# Recognition of a DUF2314 domain by a nanobody

An isoleucine lies exposed on a β-strand of a DUF2314 domain-containing protein from Bacillus, a hydrocarbon side chain in the company of glutamates. The starting design, a nanobody (VHH) of 113 residues, is modelled over this partly greasy, partly acidic surface.

Target sequence: MTWYLDNVYELNKEAPYTFYLPSSEVLEKLKVGDLVKLIFVSKNEEEDGFNGERMWVEIIERNEKKFVGELSNEPYRLDLKIGDKISFGMENICGARRSRVSNAGA

Starting nanobody: QVQLQESGGGLVQAGGSLRLSCAASGNIAGLYVMGWYRQAPGKEREFVAAIGFRGYTSYADSVKGRFTISRDNAKNTVYLQMNSLKPEDTAVYYCASLSNGYWGQGTQVTVSS

A model of the two together, with the target as the first chain:
């Protein structure tokens, strides 16, 4: 595995005025179908300064504070592709875009 | 624009089976995570099952072991095999593209005792 997910709580602790976390209300309401932004950190040191990328993951399953989702955007360099399964926790989520899964057909 | 069309609903006796289908048409690029929801009269819509583009599945606790979600990406179709049906499974079943917010019109499933 050539990458890992960063811990956003540690990033916020290091830079509390510039790196913000999603609100607890947003995190509590995350459900299947919502999009979350995760920070994928490269294990490889690159000469041009590349160290990872932030990518969207669509939630497929939630069990309390643990999630399974799938990658929703094309990576820039990391060895991943759309649809790859990503397991993550609350500590990995740097942003969220909640879907409006409504009863539109009723 | 995407259209989702459910089919396969009907009347069935308790203990019976039905297979629902959801055919997607239109600009279907980006329909990765798909799901099934259901709504009984006077109740809120509830999650039933979801499937990722590469086949990872998840289920509501109330249907685990009885329902199976699957997909055929070549046909742009998602299925819900419903076994061991109970009267409490009676509802309108909706197919959805979860992150994109597209919904079908629904198909009625009625389970008689």
């Amino acid at each position: 595995m050539t990458w890992y997910l960063d811990n956003v709580y540690e990033l916020n602790k290091e830079a509390p005025y510039t790196f913000y976390l999603p609100s607890s209300e947003v995190l509590e309401k995350l459900k299947v179908g919502d999009l979350v932004k995760l920070i994928f950190v490269s294990k490889n040191e690159e000469e041009d300064g590349f160290n990872g990328e932030r990518m969207w993951v669509e939630i497929i399953e939630r069990n309390e504070k643990k999630f399974v989702g799938e990658l929703s955007n094309e990576p820039y360099r990391l060895d991943l592709k759309i649809g790859d399964k990503i397991s993550f926790g609350m500590e990995n989520i740097c942003g969220a875009r909640r879907s409006r899964v409504s009863n539109a057909g009723a | 624009q995407v259209q989702l069309q459910e089919s396969g609903g009907g009347l069935v006796q308790a203990g019976g089976s039905l297979r629902l289908s959801c055919a997607a048409s239109g600009n279907i690029a980006g329909l990765y995570v798909m799901g099934w929801y259901r709504q009984a009269p006077g109740k809120e819509r509830e999650f039933v099952a979801a499937i990722g583009f590469r086949g990872y599945t998840s289920y509501a606790d109330s249907v685990k072991g009885r329902f199976t979600i699957s997909r055929d990406n070549a046909k742009n179709t998602v299925y819900l095999q419903m076994n061991s049906l109970k009267p409490e499974d009676t509802a309108v079943y909706y197919c959805a593209s979860l992150s994109n917010g597209y919904w079908g019109q629904g198909t009625q499933v009625t389970v008689s005792s």

All structures and effects on binding are computed from a predicted interface, and none is measured. Residues are numbered sequentially along each chain, not by an antibody scheme.

The isoleucine is the target's Ile60, and the binder meets it with Val33 of CDR1 and with Tyr56 and Ser58 of CDR2. Around it, the target's Glu58, Glu61 and Glu70 form hydrogen bonds with CDR2 and CDR3, while the binder's Arg54 forms a salt bridge with the target's Asp84. Each mutant is made from the running best, initially the starting design, and compared with it.

## 1. F53H

With F53H in place, predicted binding to the target is far weaker than for the running best. The binder's Phe53, in CDR2, hydrogen-bonds through its backbone to the target's Glu70, whereas the mutant cannot be placed reliably on the target. Histidine could offer the same backbone bond, so that contact does not explain the loss, though the more polar ring may matter.

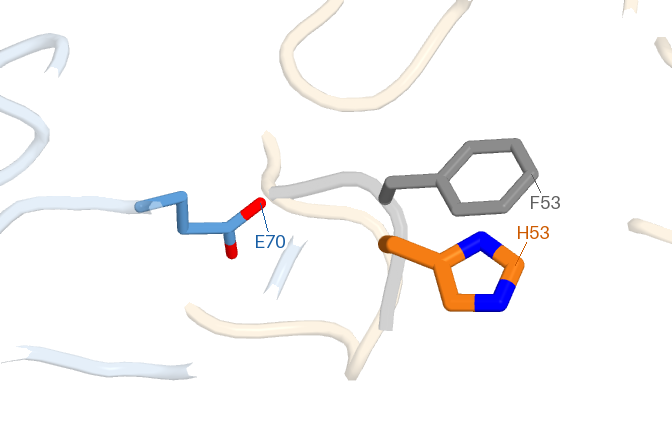
F53H beside the target's Glu70, with the old side chain in gray, the new one in orange and the target in blue. Dashes in these pictures mark polar contacts in a single prediction; the text goes by what most predictions agree on, which may be fewer bonds.

## 2. G52V

G52V is predicted to strongly disfavor complex formation. The binder's Gly52, in CDR2, just grazes the target's Ile60 and Glu70, and with valine no dependable complex emerges. A branched side chain probably finds no room where the backbone passes so near the target.

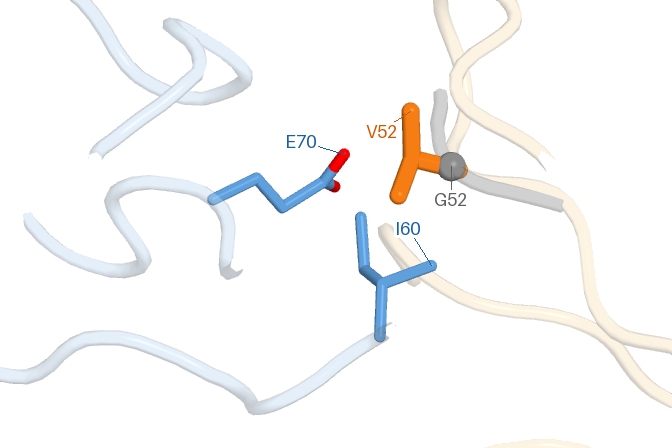
G52V laid onto the earlier design's pose, with the target's Ile60 and Glu70.

## 3. S58N

If S58N goes ahead, the running best is expected to be roughly matched as a binder. Asparagine at this CDR2 position keeps serine's hydrogen bond to the backbone of the target's Ile60 and its contact with Glu61, but no longer packs against Ile60. Either small polar side chain seems able to do the job, and the binder keeps Ser58.

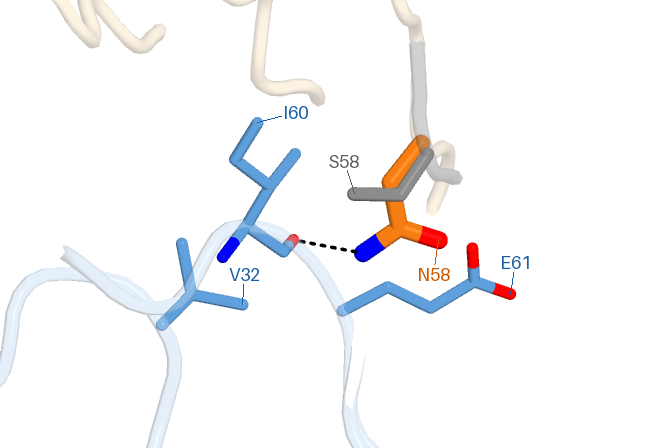
S58N with the target's Val32, Ile60 and Glu61.

## 4. F53L

For the F53L mutant, computed binding is stronger than that of the running best. Leucine preserves the backbone hydrogen bond to the target's Glu70 and adds packing against its Ile82 and Gly83. A branched aliphatic group plausibly fits this nonpolar patch better than a flat ring does. F53L is carried forward into the running best.

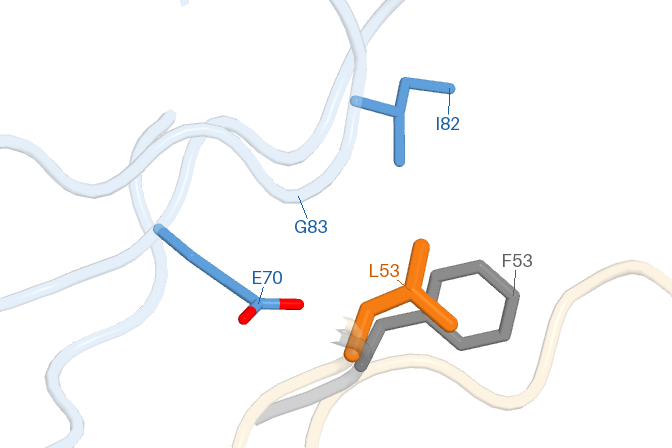
F53L with the target's Glu70, Ile82 and Gly83.

## 5. G101K

With G101K in place, modelled binding is much weaker than for the running best. The binder's Gly101, in CDR3, makes only glancing contact with the target's Arg100 and Val101, and the mutant has no well-defined binding mode. Lysine may crowd this segment, bring positive charge too near the arginine, or restrict a loop that needs glycine's flexibility.

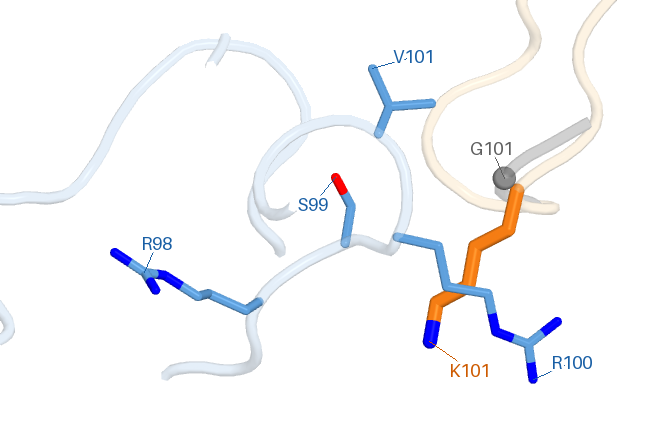
G101K laid onto the earlier design's pose, with the target's Arg98, Ser99, Arg100 and Val101.

## 6. Y56R

Y56R is expected to disfavor complex formation severely. The binder's Tyr56 lies against the target's Ile60, Glu61, Val68 and Lys85 and hydrogen-bonds to Glu61. With arginine, the position of the nanobody becomes uncertain. Although arginine could in principle pair with the glutamate, it probably cannot replace the ring's broad packing, and the lysine may repel it.

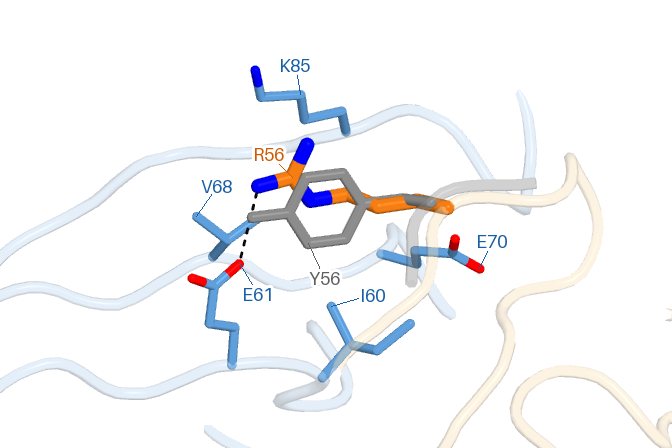
Y56R with the target's Ile60, Glu61, Val68, Glu70 and Lys85.

## 7. Y32H

If Y32H is made, the mutant is predicted to bind about as well as the running best. The binder's Tyr32, in CDR1, rests against the target's Ile82, and histidine does the same. A smaller ring appears sufficient for this contact but brings no gain, so the tyrosine stays.

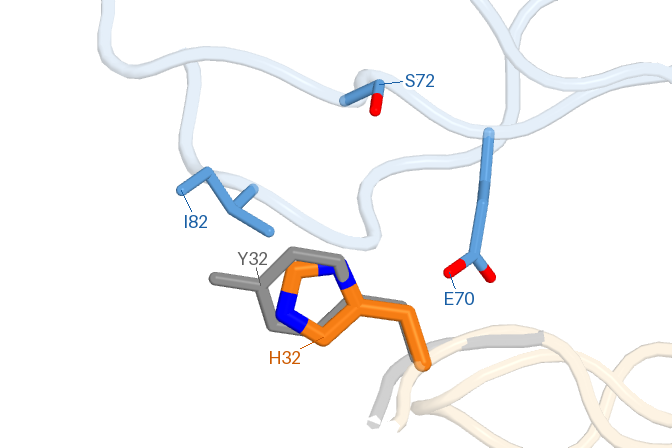
Y32H with the target's Glu70, Ser72 and Ile82.

## 8. V33L

The V33L mutant has predicted binding far below that of the running best. The binder's Val33 nestles among the target's Glu58, Ile60 and Glu70, at the heart of the site. Leucine yields no trustworthy arrangement of the two proteins, which suggests that its longer reach overfills a snug space.

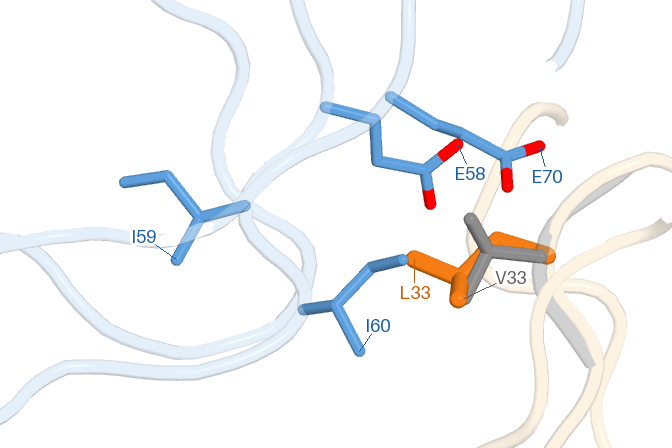
V33L laid onto the earlier design's pose, with the target's Glu58, Ile59, Ile60 and Glu70.

## 9. S99L

With S99L in place, computed binding falls far short of the running best. The binder's Ser99, in CDR3, sits against the target's Glu58 and hydrogen-bonds to it through both backbone and side chain. The mutant does not dock convincingly. Leucine removes the hydroxyl and likely presses hydrocarbon against a carboxylate that needs a polar partner.

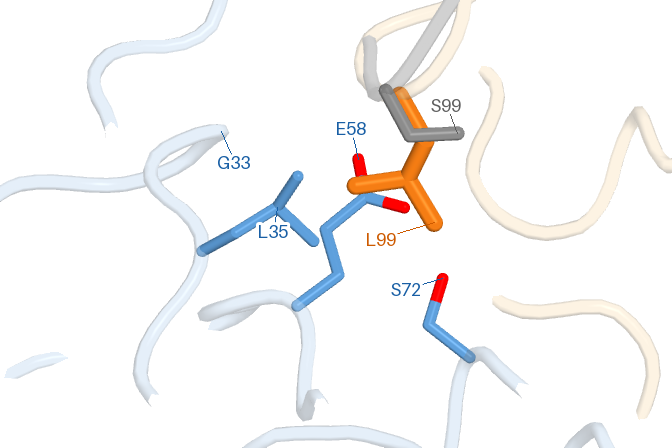
S99L laid onto the earlier design's pose, with the target's Gly33, Leu35, Glu58 and Ser72.

## 10. A50M

A50M is predicted to work heavily against complex formation. The binder's Ala50, at the start of CDR2, only brushes the target's Val32 and Ile60, and methionine leaves the complex without a reliable geometry. Light contact need not mean spare room, and the long side chain may wedge the surfaces apart.

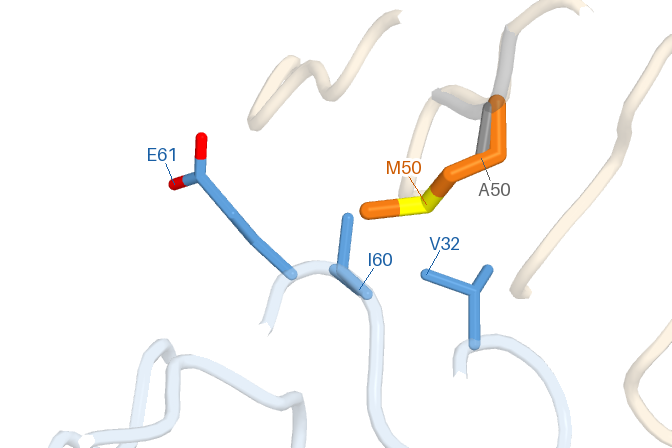
A50M laid onto the earlier design's pose, with the target's Val32, Ile60 and Glu61.

## 11. L98V

If L98V goes ahead, the running best is expected to be outperformed as a binder. In CDR3, the binder's Leu98 contacts the target's Val32 and Gly33. Valine keeps the glycine contact and exchanges the other for one with the target's Ser99. The shorter side chain may let the loop settle more comfortably while staying nonpolar. L98V joins F53L in the running best.

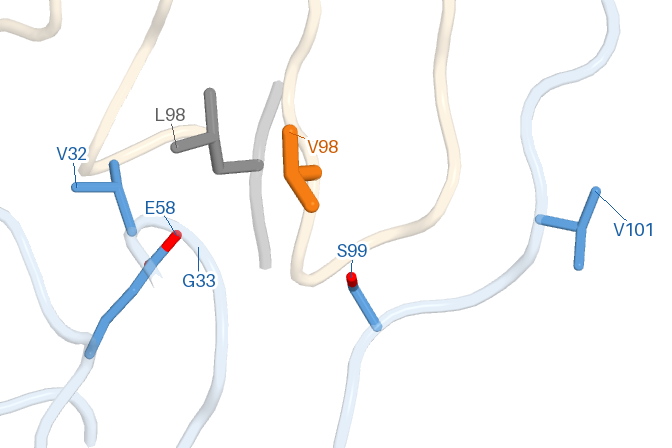
L98V with the target's Val32, Gly33, Glu58, Ser99 and Val101.

## 12. G52E

For the G52E mutant, modelled binding is much weaker than that of the running best. Glycine's faint contact with the target's Ile60 and Glu70 gives way to a poorly defined complex. As with valine at this position, lack of space is the likely cause, here perhaps compounded by a negative charge beside the target's glutamate.

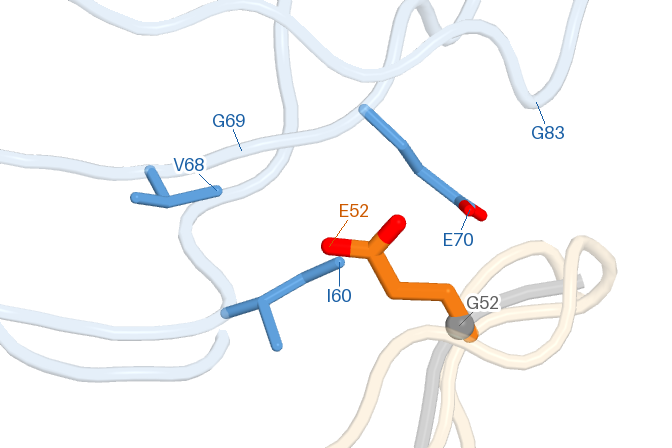
G52E laid onto the earlier design's pose, with the target's Ile60, Val68, Gly69, Glu70 and Gly83.

## 13. V33P

With V33P in place, binding is predicted to be far weaker than for the running best. In that design, the binder's Val33 packs among the target's Glu58, Ile60 and Glu70 and also makes a backbone hydrogen bond to Glu70. The mutant finds no secure placement. Proline lacks an amide hydrogen and constrains the backbone, so it may upset both the bond and the fit.

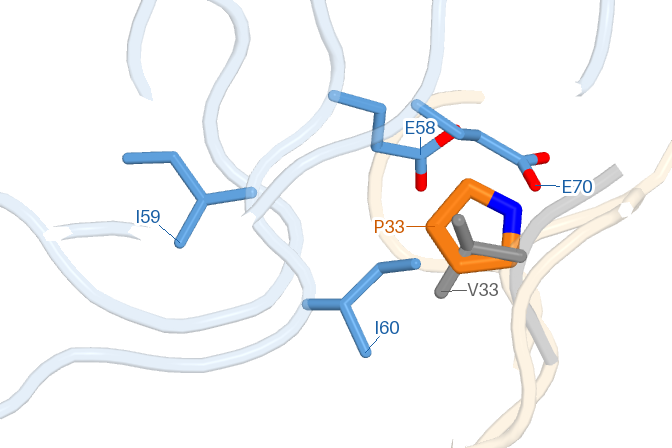
V33P laid onto the earlier design's pose, with the target's Glu58, Ile59, Ile60 and Glu70.

## 14. N100D

N100D is computed to disfavor complex formation sharply. The binder's Asn100, in CDR3, has no persistent contact with the target, yet aspartate leaves the binding mode unresolved. The contacts do not explain this result, although an effect of the new charge on the loop or on the approach to an acidic surface is possible.

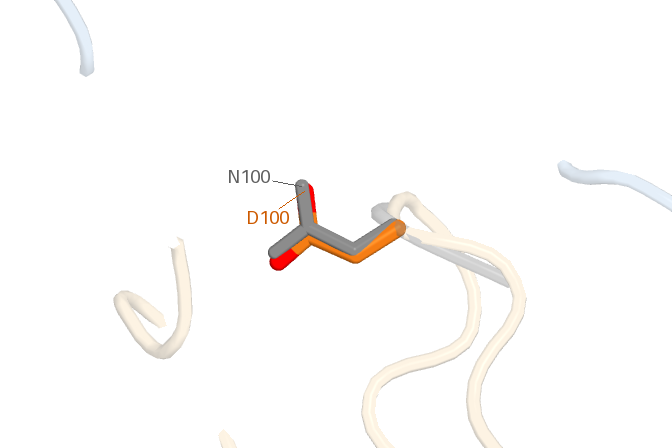
N100D laid onto the earlier design's pose, with no target residue near enough to be drawn.

## 15. L53R

If L53R is made, the running best is predicted to remain much the better binder. The binder's Leu53 packs against the target's Ile82 and Gly83 and bonds through its backbone to Glu70, whereas arginine gives no dependable complex. Together with the histidine mutant, this suggests that the position needs a nonpolar side chain despite the nearby glutamate.

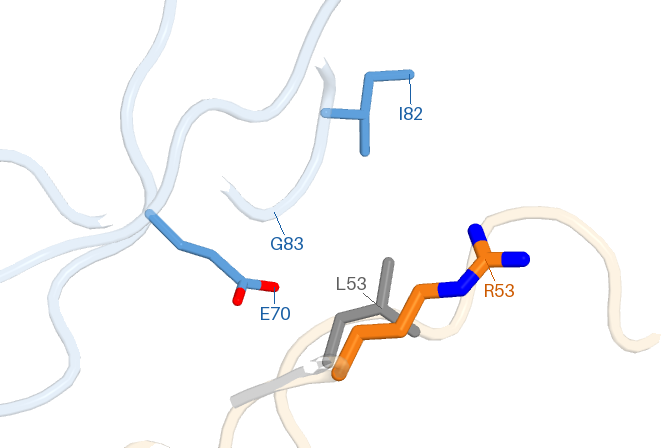
L53R laid onto the earlier design's pose, with the target's Glu70, Ile82 and Gly83.

## 16. S99K

The S99K mutant has far weaker computed binding than the running best. The binder's Ser99 now touches the target's Leu35 and Glu58 and hydrogen-bonds to the latter. Lysine might seem a natural partner for a glutamate, but the mutant cannot be positioned with confidence. Since leucine fares poorly here too, small size probably matters alongside hydrogen bonding.

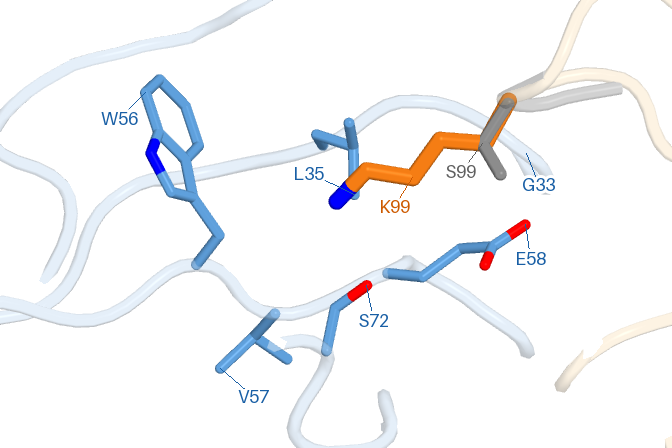
S99K laid onto the earlier design's pose, with target residues including Leu35, Trp56 and Glu58.

## 17. Y56M

With Y56M in place, expected binding is much weaker than for the running best. Tyrosine spans the target's Ile60, Glu61, Val68 and Lys85, while methionine, which cannot donate the hydrogen bond to Glu61, supports no clear docking. Neither a charged nor a nonpolar flexible chain substitutes, which points to a need for the ring, its hydroxyl, or both.

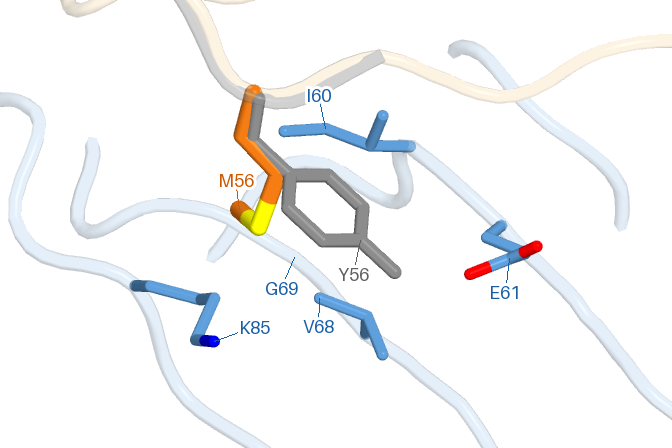
Y56M laid onto the earlier design's pose, with the target's Ile60, Glu61, Val68, Gly69 and Lys85.

## 18. L53G

L53G is predicted to disfavor complex formation greatly. Glycine retains the backbone hydrogen bond to the target's Glu70 but loses leucine's packing against its Ile82 and Gly83. The bond alone therefore seems insufficient, and the added flexibility may also loosen CDR2.

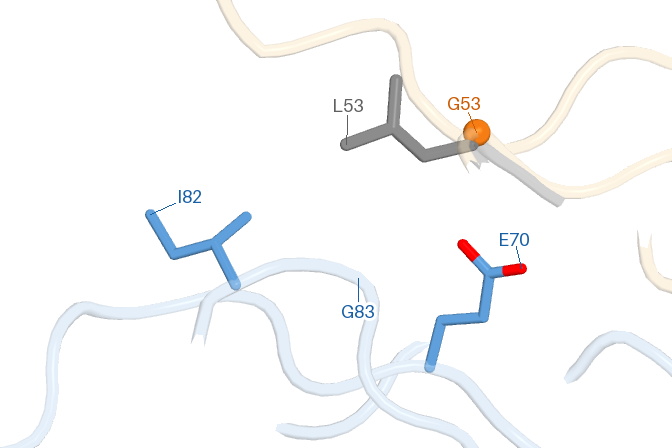
L53G with the target's Glu70, Ile82 and Gly83.

## 19. Y32W

If Y32W goes ahead, the running best is expected to be the better binder. Tryptophan keeps tyrosine's contact with the target's Ile82 and also reaches its Ser72, so no lost contact accounts for the decline. Given that histidine is tolerated, the larger indole may simply fit awkwardly. The binder keeps Tyr32.

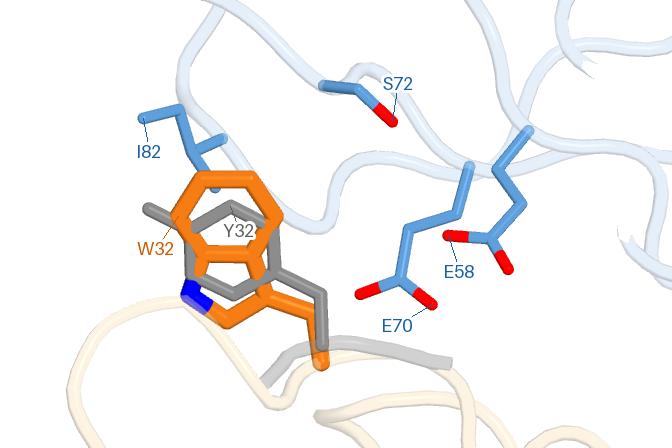
Y32W with the target's Glu58, Glu70, Ser72 and Ile82.

## What the target wants from a binder

The best design overall is F53L+L98V. It is predicted to bind better than the starting nanobody, and its interface is modelled with moderate confidence.

Final nanobody: QVQLQESGGGLVQAGGSLRLSCAASGNIAGLYVMGWYRQAPGKEREFVAAIGLRGYTSYADSVKGRFTISRDNAKNTVYLQMNSLKPEDTAVYYCASVSNGYWGQGTQVTVSS

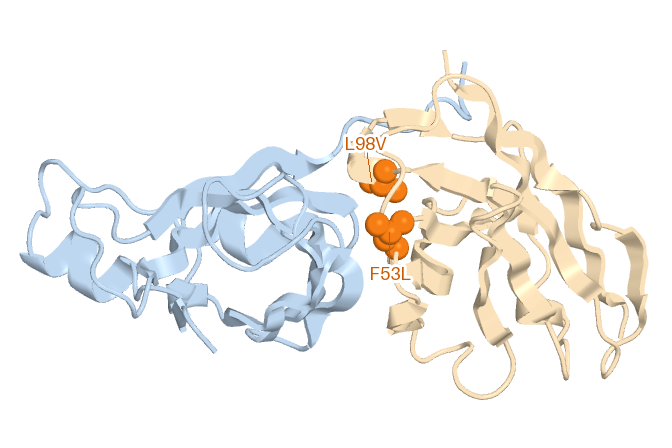
The whole final complex, with the target in pale blue, the binder in pale orange and the side chains changed by F53L+L98V as orange spheres.

The predictions favor a binder that covers the target's Ile60 closely and offers hydrogen bonds to the glutamates around it. On the binder, that means a compact valine at position 33, a tyrosine at 56 to pack and hydrogen-bond at once, and a small hydroxyl side chain at 99 facing the target's Glu58. Binder positions 53 and 98 favor aliphatic groups of matched size: leucine against the target's Ile82 and Gly83, and valine against its Gly33 and Ser99. The binder's Phe47, Arg54 and Trp103 also contact the target, but no mutant tests them.

There is some latitude at binder position 58, where serine or asparagine serves, and at 32, where tyrosine or histidine does better than tryptophan. Elsewhere on the binder, the predictions argue against adding bulk at Val33, Ala50, Gly52, Ser99 or Gly101, against proline at 33, against flexible chains at 56, and against a polar or absent side chain at 53. Every edit that introduces a charge fares far worse, even where an opposite charge lies close by, so the modelled site appears to reward close fit more than added electrostatic attraction.